# Mutating a minibinder against a phage T4 endonuclease

The target is intron-associated endonuclease 1 from Enterobacteria phage T4, possibly just one domain of it.

Target sequence: MKSGIYQIKNTLNNKVYVGSAKDFEKAWKRHFKDLEKGCHSSIKLQRSFNKHGNVFECSILEEIPYEKDLIIERENFWIKELNSKINGYNIADATFG

The starting design is an 82-residue minibinder: SKKKKRIYRRQKRLFRRFKKIYKKKGKKSPELEEILKHLYKNHKHTLKRIRDGEDDEDDQERAVNHLAKLLDLAEKGELNVD

This is the structural model for those sequences.
Amino acid sequence: MKSGIYQIKNTLNNKVYVGSAKDFEKAWKRHFKDLEKGCHSSIKLQRSFNKHGNVFECSILEEIPYEKDLIIERENFWIKELNSKINGYNIADATFG
Amino acid sequence: SKKKKRIYRRQKRLFRRFKKIYKKKGKKSPELEEILKHLYKNHKHTLKRIRDGEDDEDDQERAVNHLAKLLDLAEKGELNVD
Repeated sequence: MKSGIYQIKNTLNNKVYVGSAKDFEKAWKRHFKDLEKGCHSSIKLQRSFNKHGNVFECSILEEIPYEKDLIIERENFWIKELNSKINGYNIADATFG
Repeated sequence: SKKKKRIYRRQKRLFRRFKKIYKKKGKKSPELEEILKHLYKNHKHTLKRIRDGEDDEDDQERAVNHLAKLLDLAEKGELNVD
């Protein structure tokens, strides 16, 4: 089980979705299951998946312990660094309820 | 579990909030209506996963938190999906 911050990249235009996970592989499987069902939480990513099909690649941005404050801080760092809210598929910053 | 029940109740409260936003604002804006219909679809899917125990409770909590944030942005007119 590996944890940290990851990206899902559209290989046609290099736009990314940034996320975090306790287990990267489980999170990636969940993303594609949701996209295939048409019910992904990011309508931006869903629209891209519907239009282009599965042209997406997952990769690790940063492997870190799954600690709530650290994960949120680093996820928001990468969202800003990769500009994924403006030029990518994130709609909101990493969230607490 | 206790955490699972708390997450489930919170998800159900978001469903009521979603219906309120949809009725008040969504019907008057085709773009917002499309976004809200999509979020509703995600909400139903998330609720089913929680009920069926398909995810780790931490993953379930983060999904609910994310939906709550998206609904907050939609209510404020700050949701950017372009």

The site includes the target's loop from G38 to S42, the hydrophobic I43 and I91, charged residues such as K22, R30, D34 and E75, and a tail ending in F96 and G97. Nothing here is measured in a lab: structures and outcomes alike are computed.

Each mutant is compared with the parent sequence, the best design so far. Mutated positions always belong to the binder.

## 1. Positions 58 and 82

Problem: Binder D58 forms a salt bridge with target K22, and D82 grazes target K44. Do D to N at position 58 and D to Y at position 82 compromise binding?

Solution: Yes, predicted binding weakens. N58 finds no stable partner, Y82 only skims the target, and binder D56 also loses K22. Giving up both salt bridges without compensation may be the cost.

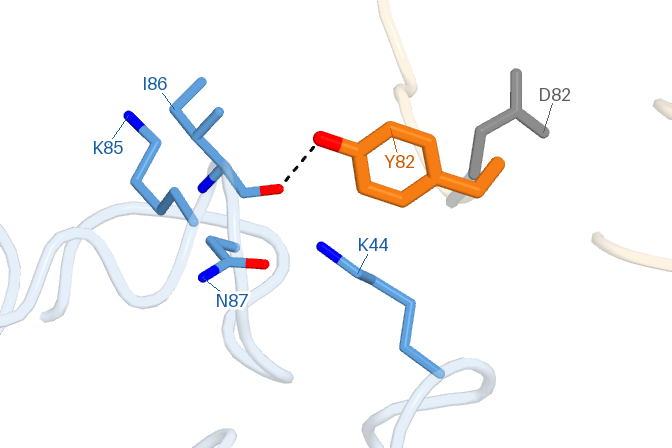
D to Y at position 82 near target K44 and I86, with the old side chain gray, the new one orange and target residues blue. The close-ups each come from a single predicted structure, whose polar contacts are dashed; some don't hold up in repeat predictions, and the text doesn't count them.

## 2. Positions 62 and 65

Problem: Binder R62 bonds to target S20 and E75, while N65 rests against the target's tail. What do R to Q at position 62 and N to Q at position 65 do to affinity?

Solution: They leave predicted affinity about the same. Q65 makes little contact, but Q62 hydrogen-bonds to the backbone of target F96 and G97, perhaps offsetting the losses.

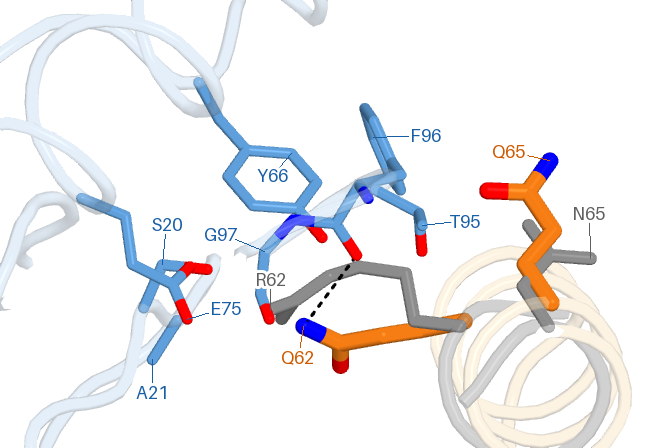
R to Q at position 62 and N to Q at position 65, with target S20, E75, F96 and G97.

## 3. Positions 41 and 70

Problem: Binder K41 lies against target G38 and C39, and L70 against target I91. Are K to V at position 41 and L to K at position 70 likely to strengthen binding?

Solution: No, they are predicted to weaken it. Neither new residue holds a contact, and the binder shifts. Valine may be too short, and charged lysine is a poor partner for isoleucine.

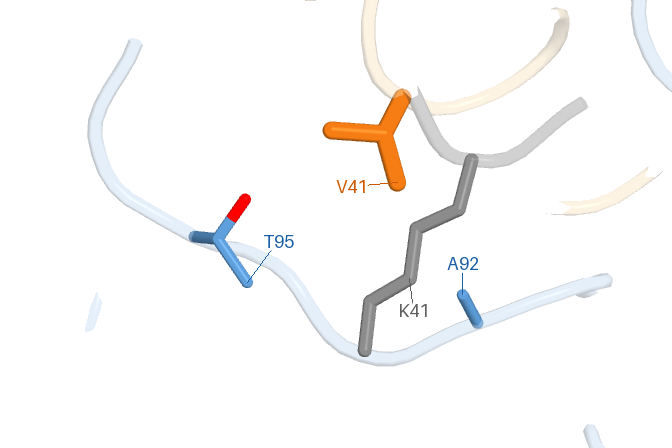
K to V at position 41 with target A92 and T95, the old binder overlaid on the new pose.

## 4. Positions 35 and 58

Problem: Binder I35 brushes target I43, and D58 pairs with target K22. Would a mutant with I to H at position 35 and D to Y at position 58 outcompete the parent sequence?

Solution: Plausibly not; the predictions are evenly matched. H35 meets target I43 and I91, while Y58 lies against target K22 and hydrogen-bonds to Y66. These contacts may make up for lost salt bridges.

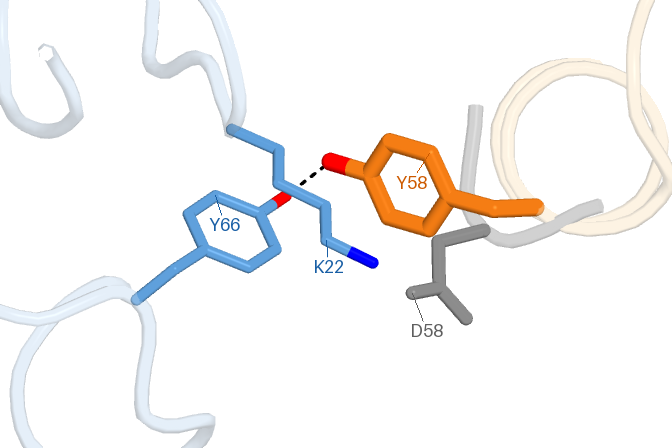
D to Y at position 58, with target K22 and Y66.

## 5. Positions 42 and 54

Problem: Binder N42 hydrogen-bonds to the backbone of target C39, and E54 pairs with target K33. Do N to D at position 42 and E to L at position 54 compromise binding?

Solution: Yes, severely, in the prediction. The binder cannot be placed reliably, so new contacts are unknown. Aspartate lacks asparagine's hydrogen-bond donor and leucine cannot form a salt bridge; either could matter.

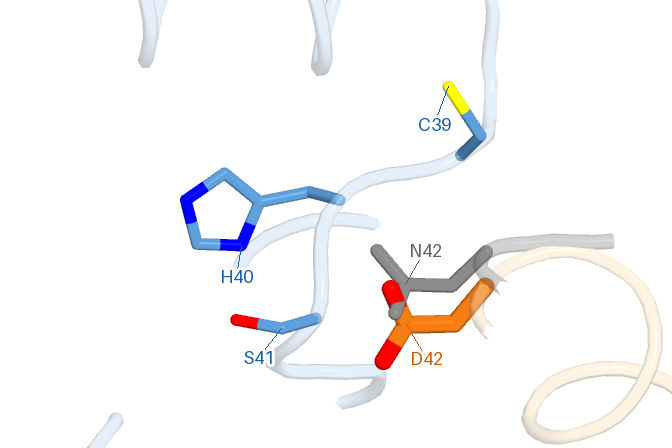
N to D at position 42, with target C39, H40 and S41.

## 6. Positions 38 and 55

Problem: Binder H38 nestles among target C39, I43 and Q46 and bonds to the H40 backbone; D55 pairs with target R30. What do H to R at position 38 and D to E at position 55 do to affinity?

Solution: They sharply reduce predicted affinity, leaving no trustworthy binding arrangement. Since glutamate keeps the charge, suspicion falls on long arginine in histidine's snug spot, though neither mutation is tested alone.

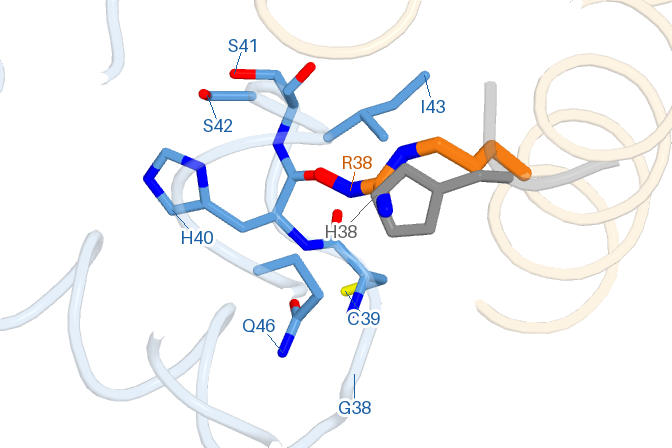
H to R at position 38, with target C39, H40, I43 and Q46.

## 7. Positions 70 and 79

Problem: Binder L70 and L79 both sit against target I91. Are L to N at position 70 and L to T at position 79 likely to strengthen binding?

Solution: No, weaker binding is expected. Both new residues move to target I43 and make backbone hydrogen bonds in that region, while binder R62 loses its bonds to target S20 and E75. Polar contacts seem a poor exchange for covering I91.

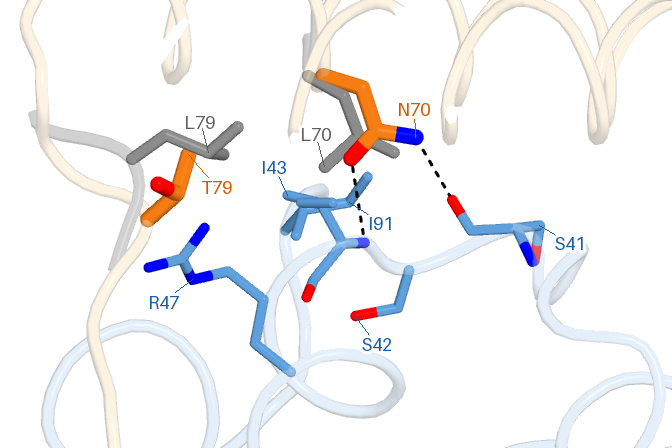
L to N at position 70 and L to T at position 79 with target I43 and I91, the old binder overlaid on the new pose.

## 8. Positions 45 and 81

Problem: Binder H45 hydrogen-bonds to target D34, and V81 touches target I43 and I91. Would H to R at position 45 with V to L at position 81 outcompete the parent sequence?

Solution: No, this mutant is predicted to lose. R45 drops the bond and puts positive charge near target K33 and K37, while L81 keeps only I43. Repulsion and poorer packing may both contribute.

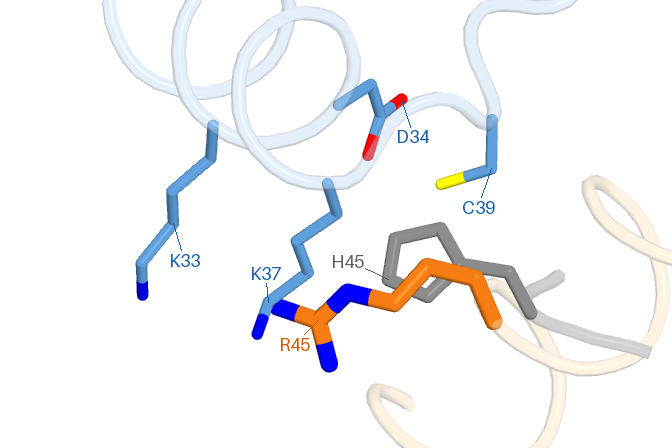
H to R at position 45, with target K33, D34, K37 and C39.

## 9. Positions 70 and 82

Problem: Binder L70 contacts target I91, and D82 only skims target K44. Do L to I at position 70 and D to N at position 82 compromise binding?

Solution: No, predicted binding improves, and this mutant becomes the parent sequence. Both positions keep their partners; binder V81 gains target K44, while R62 loses its bonds to target S20 and E75. The contacts do not clearly explain the gain.

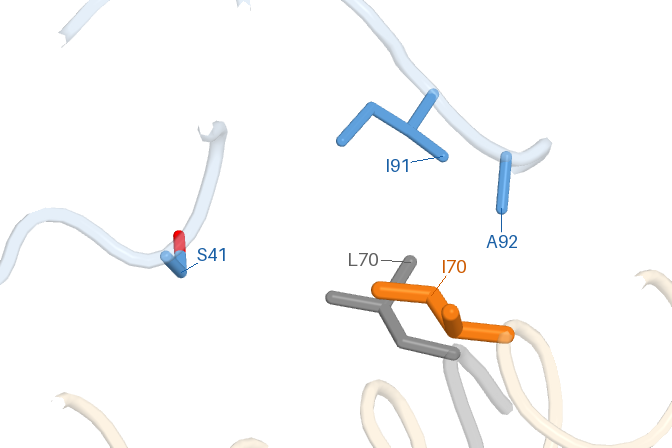
L to I at position 70, with target S41, I91 and A92.

## 10. Positions 34 and 62

Problem: Binder E34 pairs with target R47, and R62 now hydrogen-bonds to target Y66. What do E to I at position 34 and R to Q at position 62 do to affinity?

Solution: They lower predicted affinity. Both new residues merely graze the target. Glutamine at 62 was tolerated in mutant 2, so the lost R47 salt bridge is the likelier cause.

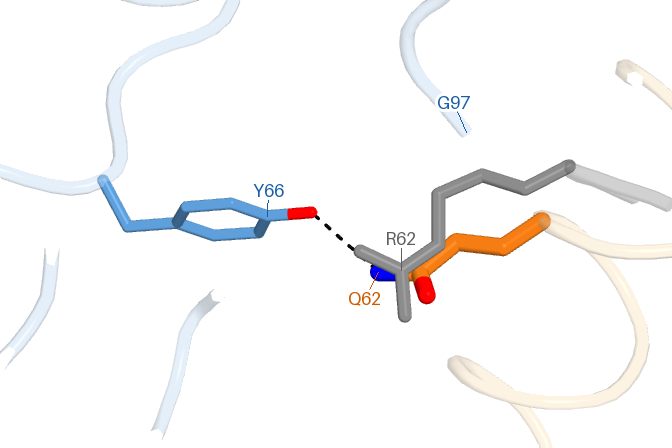
R to Q at position 62, with target Y66 and G97.

## 11. Positions 41 and 49

Problem: Binder K41 bonds to the backbone of target G38; R49 lies against target R30 and pairs with D34. Are K to Y at position 41 and R to S at position 49 likely to strengthen binding?

Solution: No, predicted binding is far weaker. Neither replacement keeps a lasting contact, and binder H38 loses target C39. Long, flexible side chains may be needed to reach this surface.

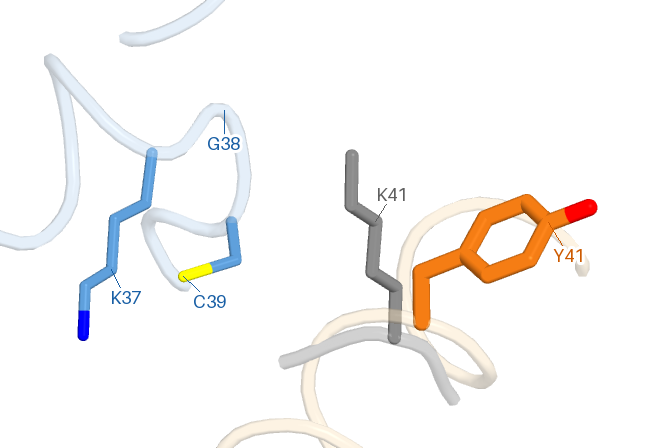
K to Y at position 41, with target K37, G38 and C39.

## 12. Positions 5 and 39

Problem: Binder K5 has no regular target contact, and L39 just reaches target S41. Would K to R at position 5 with L to Y at position 39 outcompete the parent sequence?

Solution: Yes, it is predicted to win, and both mutations carry forward. Y39 presses against target S41 and I43 and hydrogen-bonds to their backbone, and binder R62 regains target S20 and E75. R5 stays unengaged, so tyrosine's reach and hydroxyl are the likelier explanation.

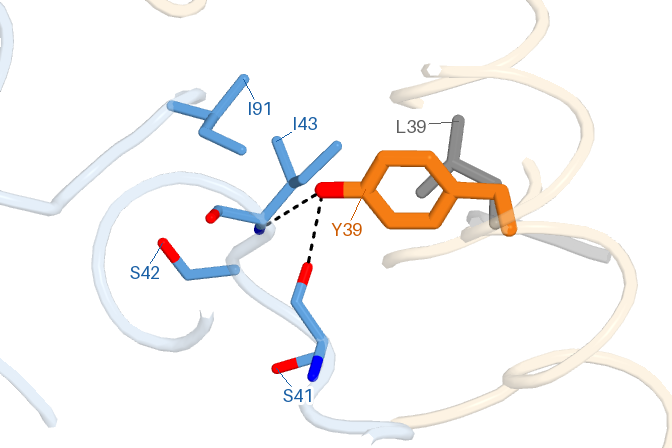
L to Y at position 39, with target S41, I43 and I91.

## 13. Positions 54 and 70

Problem: Binder E54 now pairs with target R30, and I70 sits against target I91. Do E to H at position 54 and I to F at position 70 compromise binding?

Solution: Yes, predicted binding falls steeply. Neither new residue holds on to the target. Histidine lacks the negative charge, and phenylalanine, though hydrophobic, may be too bulky.

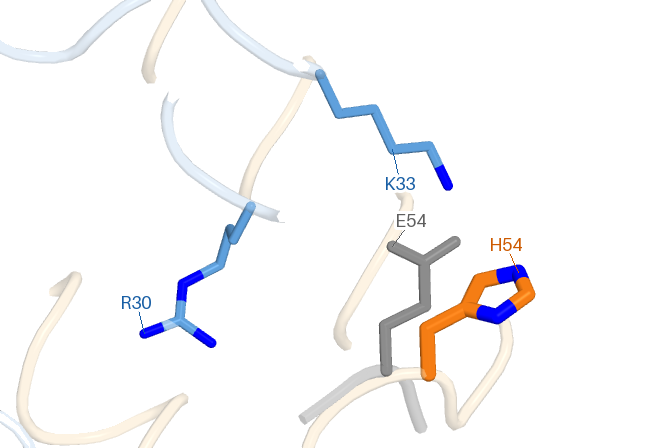
E to H at position 54, with target R30 and K33.

## 14. Positions 62 and 70

Problem: Binder R62 bonds to target S20 and E75, and I70 contacts target I91. What do R to K at position 62 and I to R at position 70 do to affinity?

Solution: They greatly reduce predicted affinity. K62 moves to target G97, near the like-charged R30. R70 still touches I91 and bonds to the target's S41 backbone, but its charge probably suits this hydrophobic spot poorly.

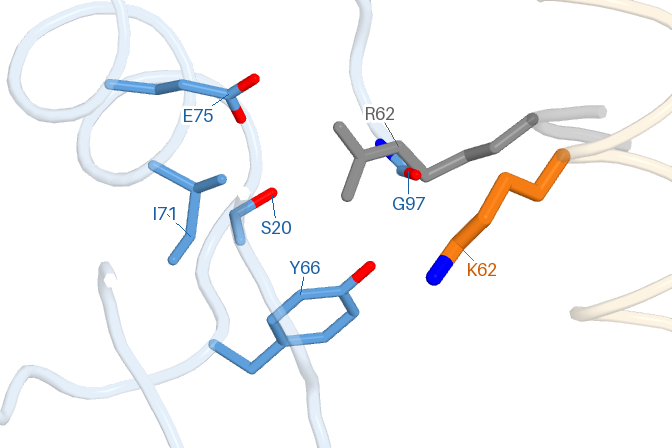
R to K at position 62, with target S20, E75 and G97.

## 15. Positions 49 and 62

Problem: Binder R49 rests against target R30 despite their matching charges, and R62 holds target S20 and E75. Are R to E at position 49 and R to N at position 62 likely to strengthen binding?

Solution: No, the prediction is weaker. E49 pairs with target K33 and N62 bonds to the target's F96 backbone, but binder D55 loses target R30 and I70 loses I91. Those losses may outweigh the better charge match.

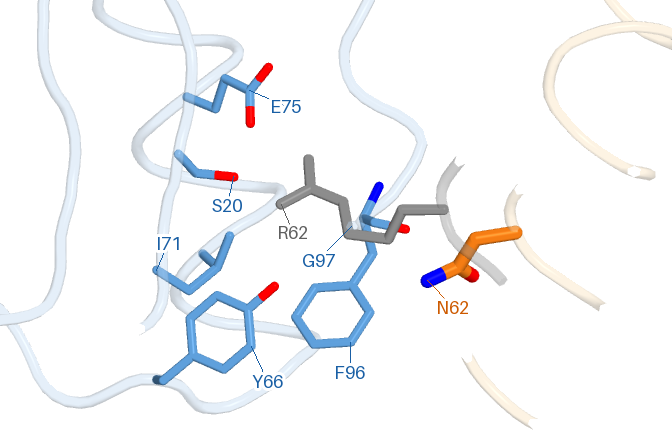
R to N at position 62, with target S20, E75 and F96.

## 16. Positions 39 and 49

Problem: Binder Y39 grips target S41 and I43, and R49 leans on target R30. Would Y to S at position 39 with R to K at position 49 outcompete the parent sequence?

Solution: No, it is expected to lose badly. K49 pairs with target D34 but no longer rests on R30, and S39 has no dependable contact. Serine keeps a hydroxyl but probably cannot deliver it far enough.

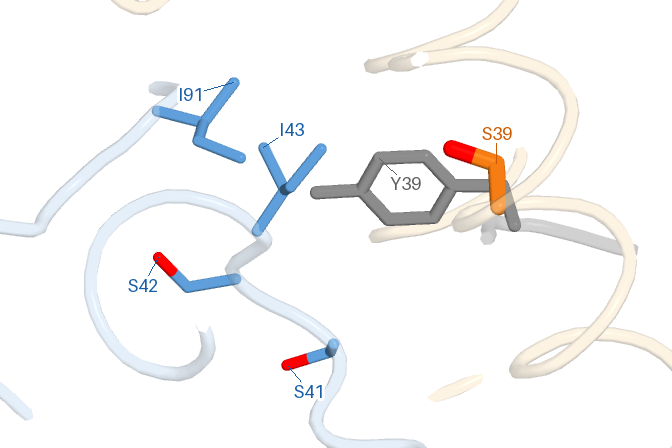
Y to S at position 39, with target S41, I43 and I91.

## 17. Positions 42 and 55

Problem: Binder N42 bonds to the backbone of target C39, and D55 pairs with target R30. Do N to H at position 42 and D to M at position 55 compromise binding?

Solution: No, they improve predicted binding and join the parent sequence. H42 keeps the bond and adds packing against target H40 and S41, while binder D58 gains target K68. M55 makes no lasting contact, so histidine's ring is the more plausible contributor.

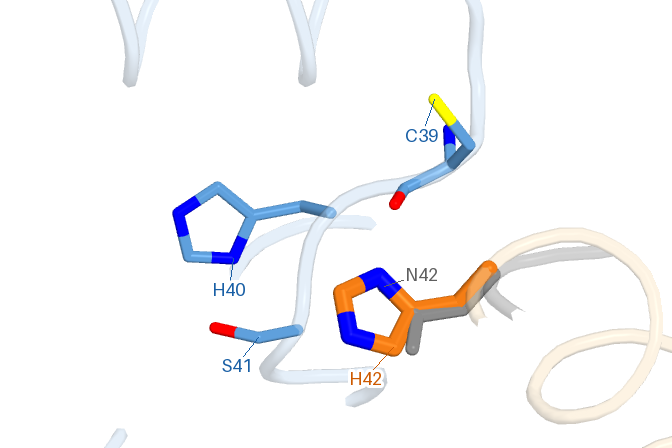
N to H at position 42, with target C39, H40 and S41.

## 18. Positions 45 and 62

Problem: Binder H45 bonds to target D34, and R62 engages target S20, Y66, E75 and F96. What do H to N at position 45 and R to K at position 62 do to affinity?

Solution: They leave predicted affinity roughly unchanged, so the parent sequence stays. N45 keeps D34 and also bonds to target K37, while K62 retains only S20. Preserving the D34 bond may be enough at 45, and 62 appears forgiving.

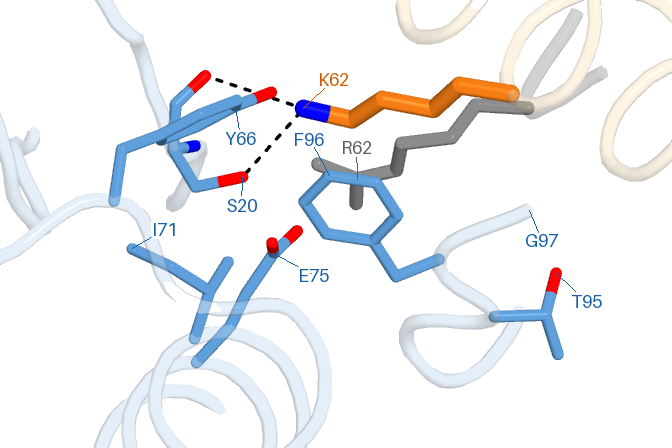
R to K at position 62, with target S20, Y66, E75 and F96.

## What this target wants

The best design is mutant 17, which also inherits the mutations of mutants 9 and 12. Its interface is modelled with confidence, and it is predicted to bind far better than the starting design.

Final sequence: SKKKRRIYRRQKRLFRRFKKIYKKKGKKSPELEEILKHYYKHHKHTLKRIRDGEMDEDDQERAVNHLAKILDLAEKGELNVN

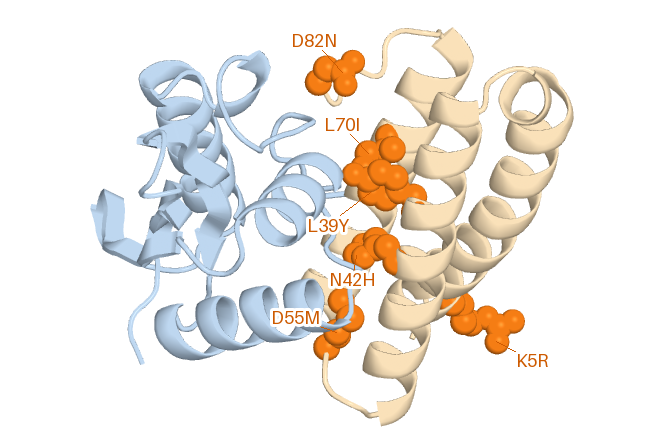
The final complex, with the target pale blue, the binder pale orange and side chains that differ from the start as orange spheres.

Mutations come in pairs, so individual preferences are inferences. The predictions favor a binder whose second helix grips the target's G38 to I43 stretch, with H38, Y39 and H42 combining ring packing and backbone hydrogen bonds, and a long lysine at 41. Position 45 suits an uncharged hydrogen-bonding partner for target D34, and position 70 a branched aliphatic residue, such as isoleucine, against target I91.

Around that core, the predictions favor keeping binder E34, R49 and E54, the last facing target R30. Binder D56 and D58 complement target K22, although tyrosine can stand in at 58. The acid at 55 looks dispensable, and position 62 can tolerate glutamine or lysine despite arginine's many contacts.

The changes to avoid, judging by the mutants predicted to lose, are polar, charged or aromatic residues at 70, arginine at 38 or 45, a small residue at 39, aspartate at 42, and loss of the negative charge at 54.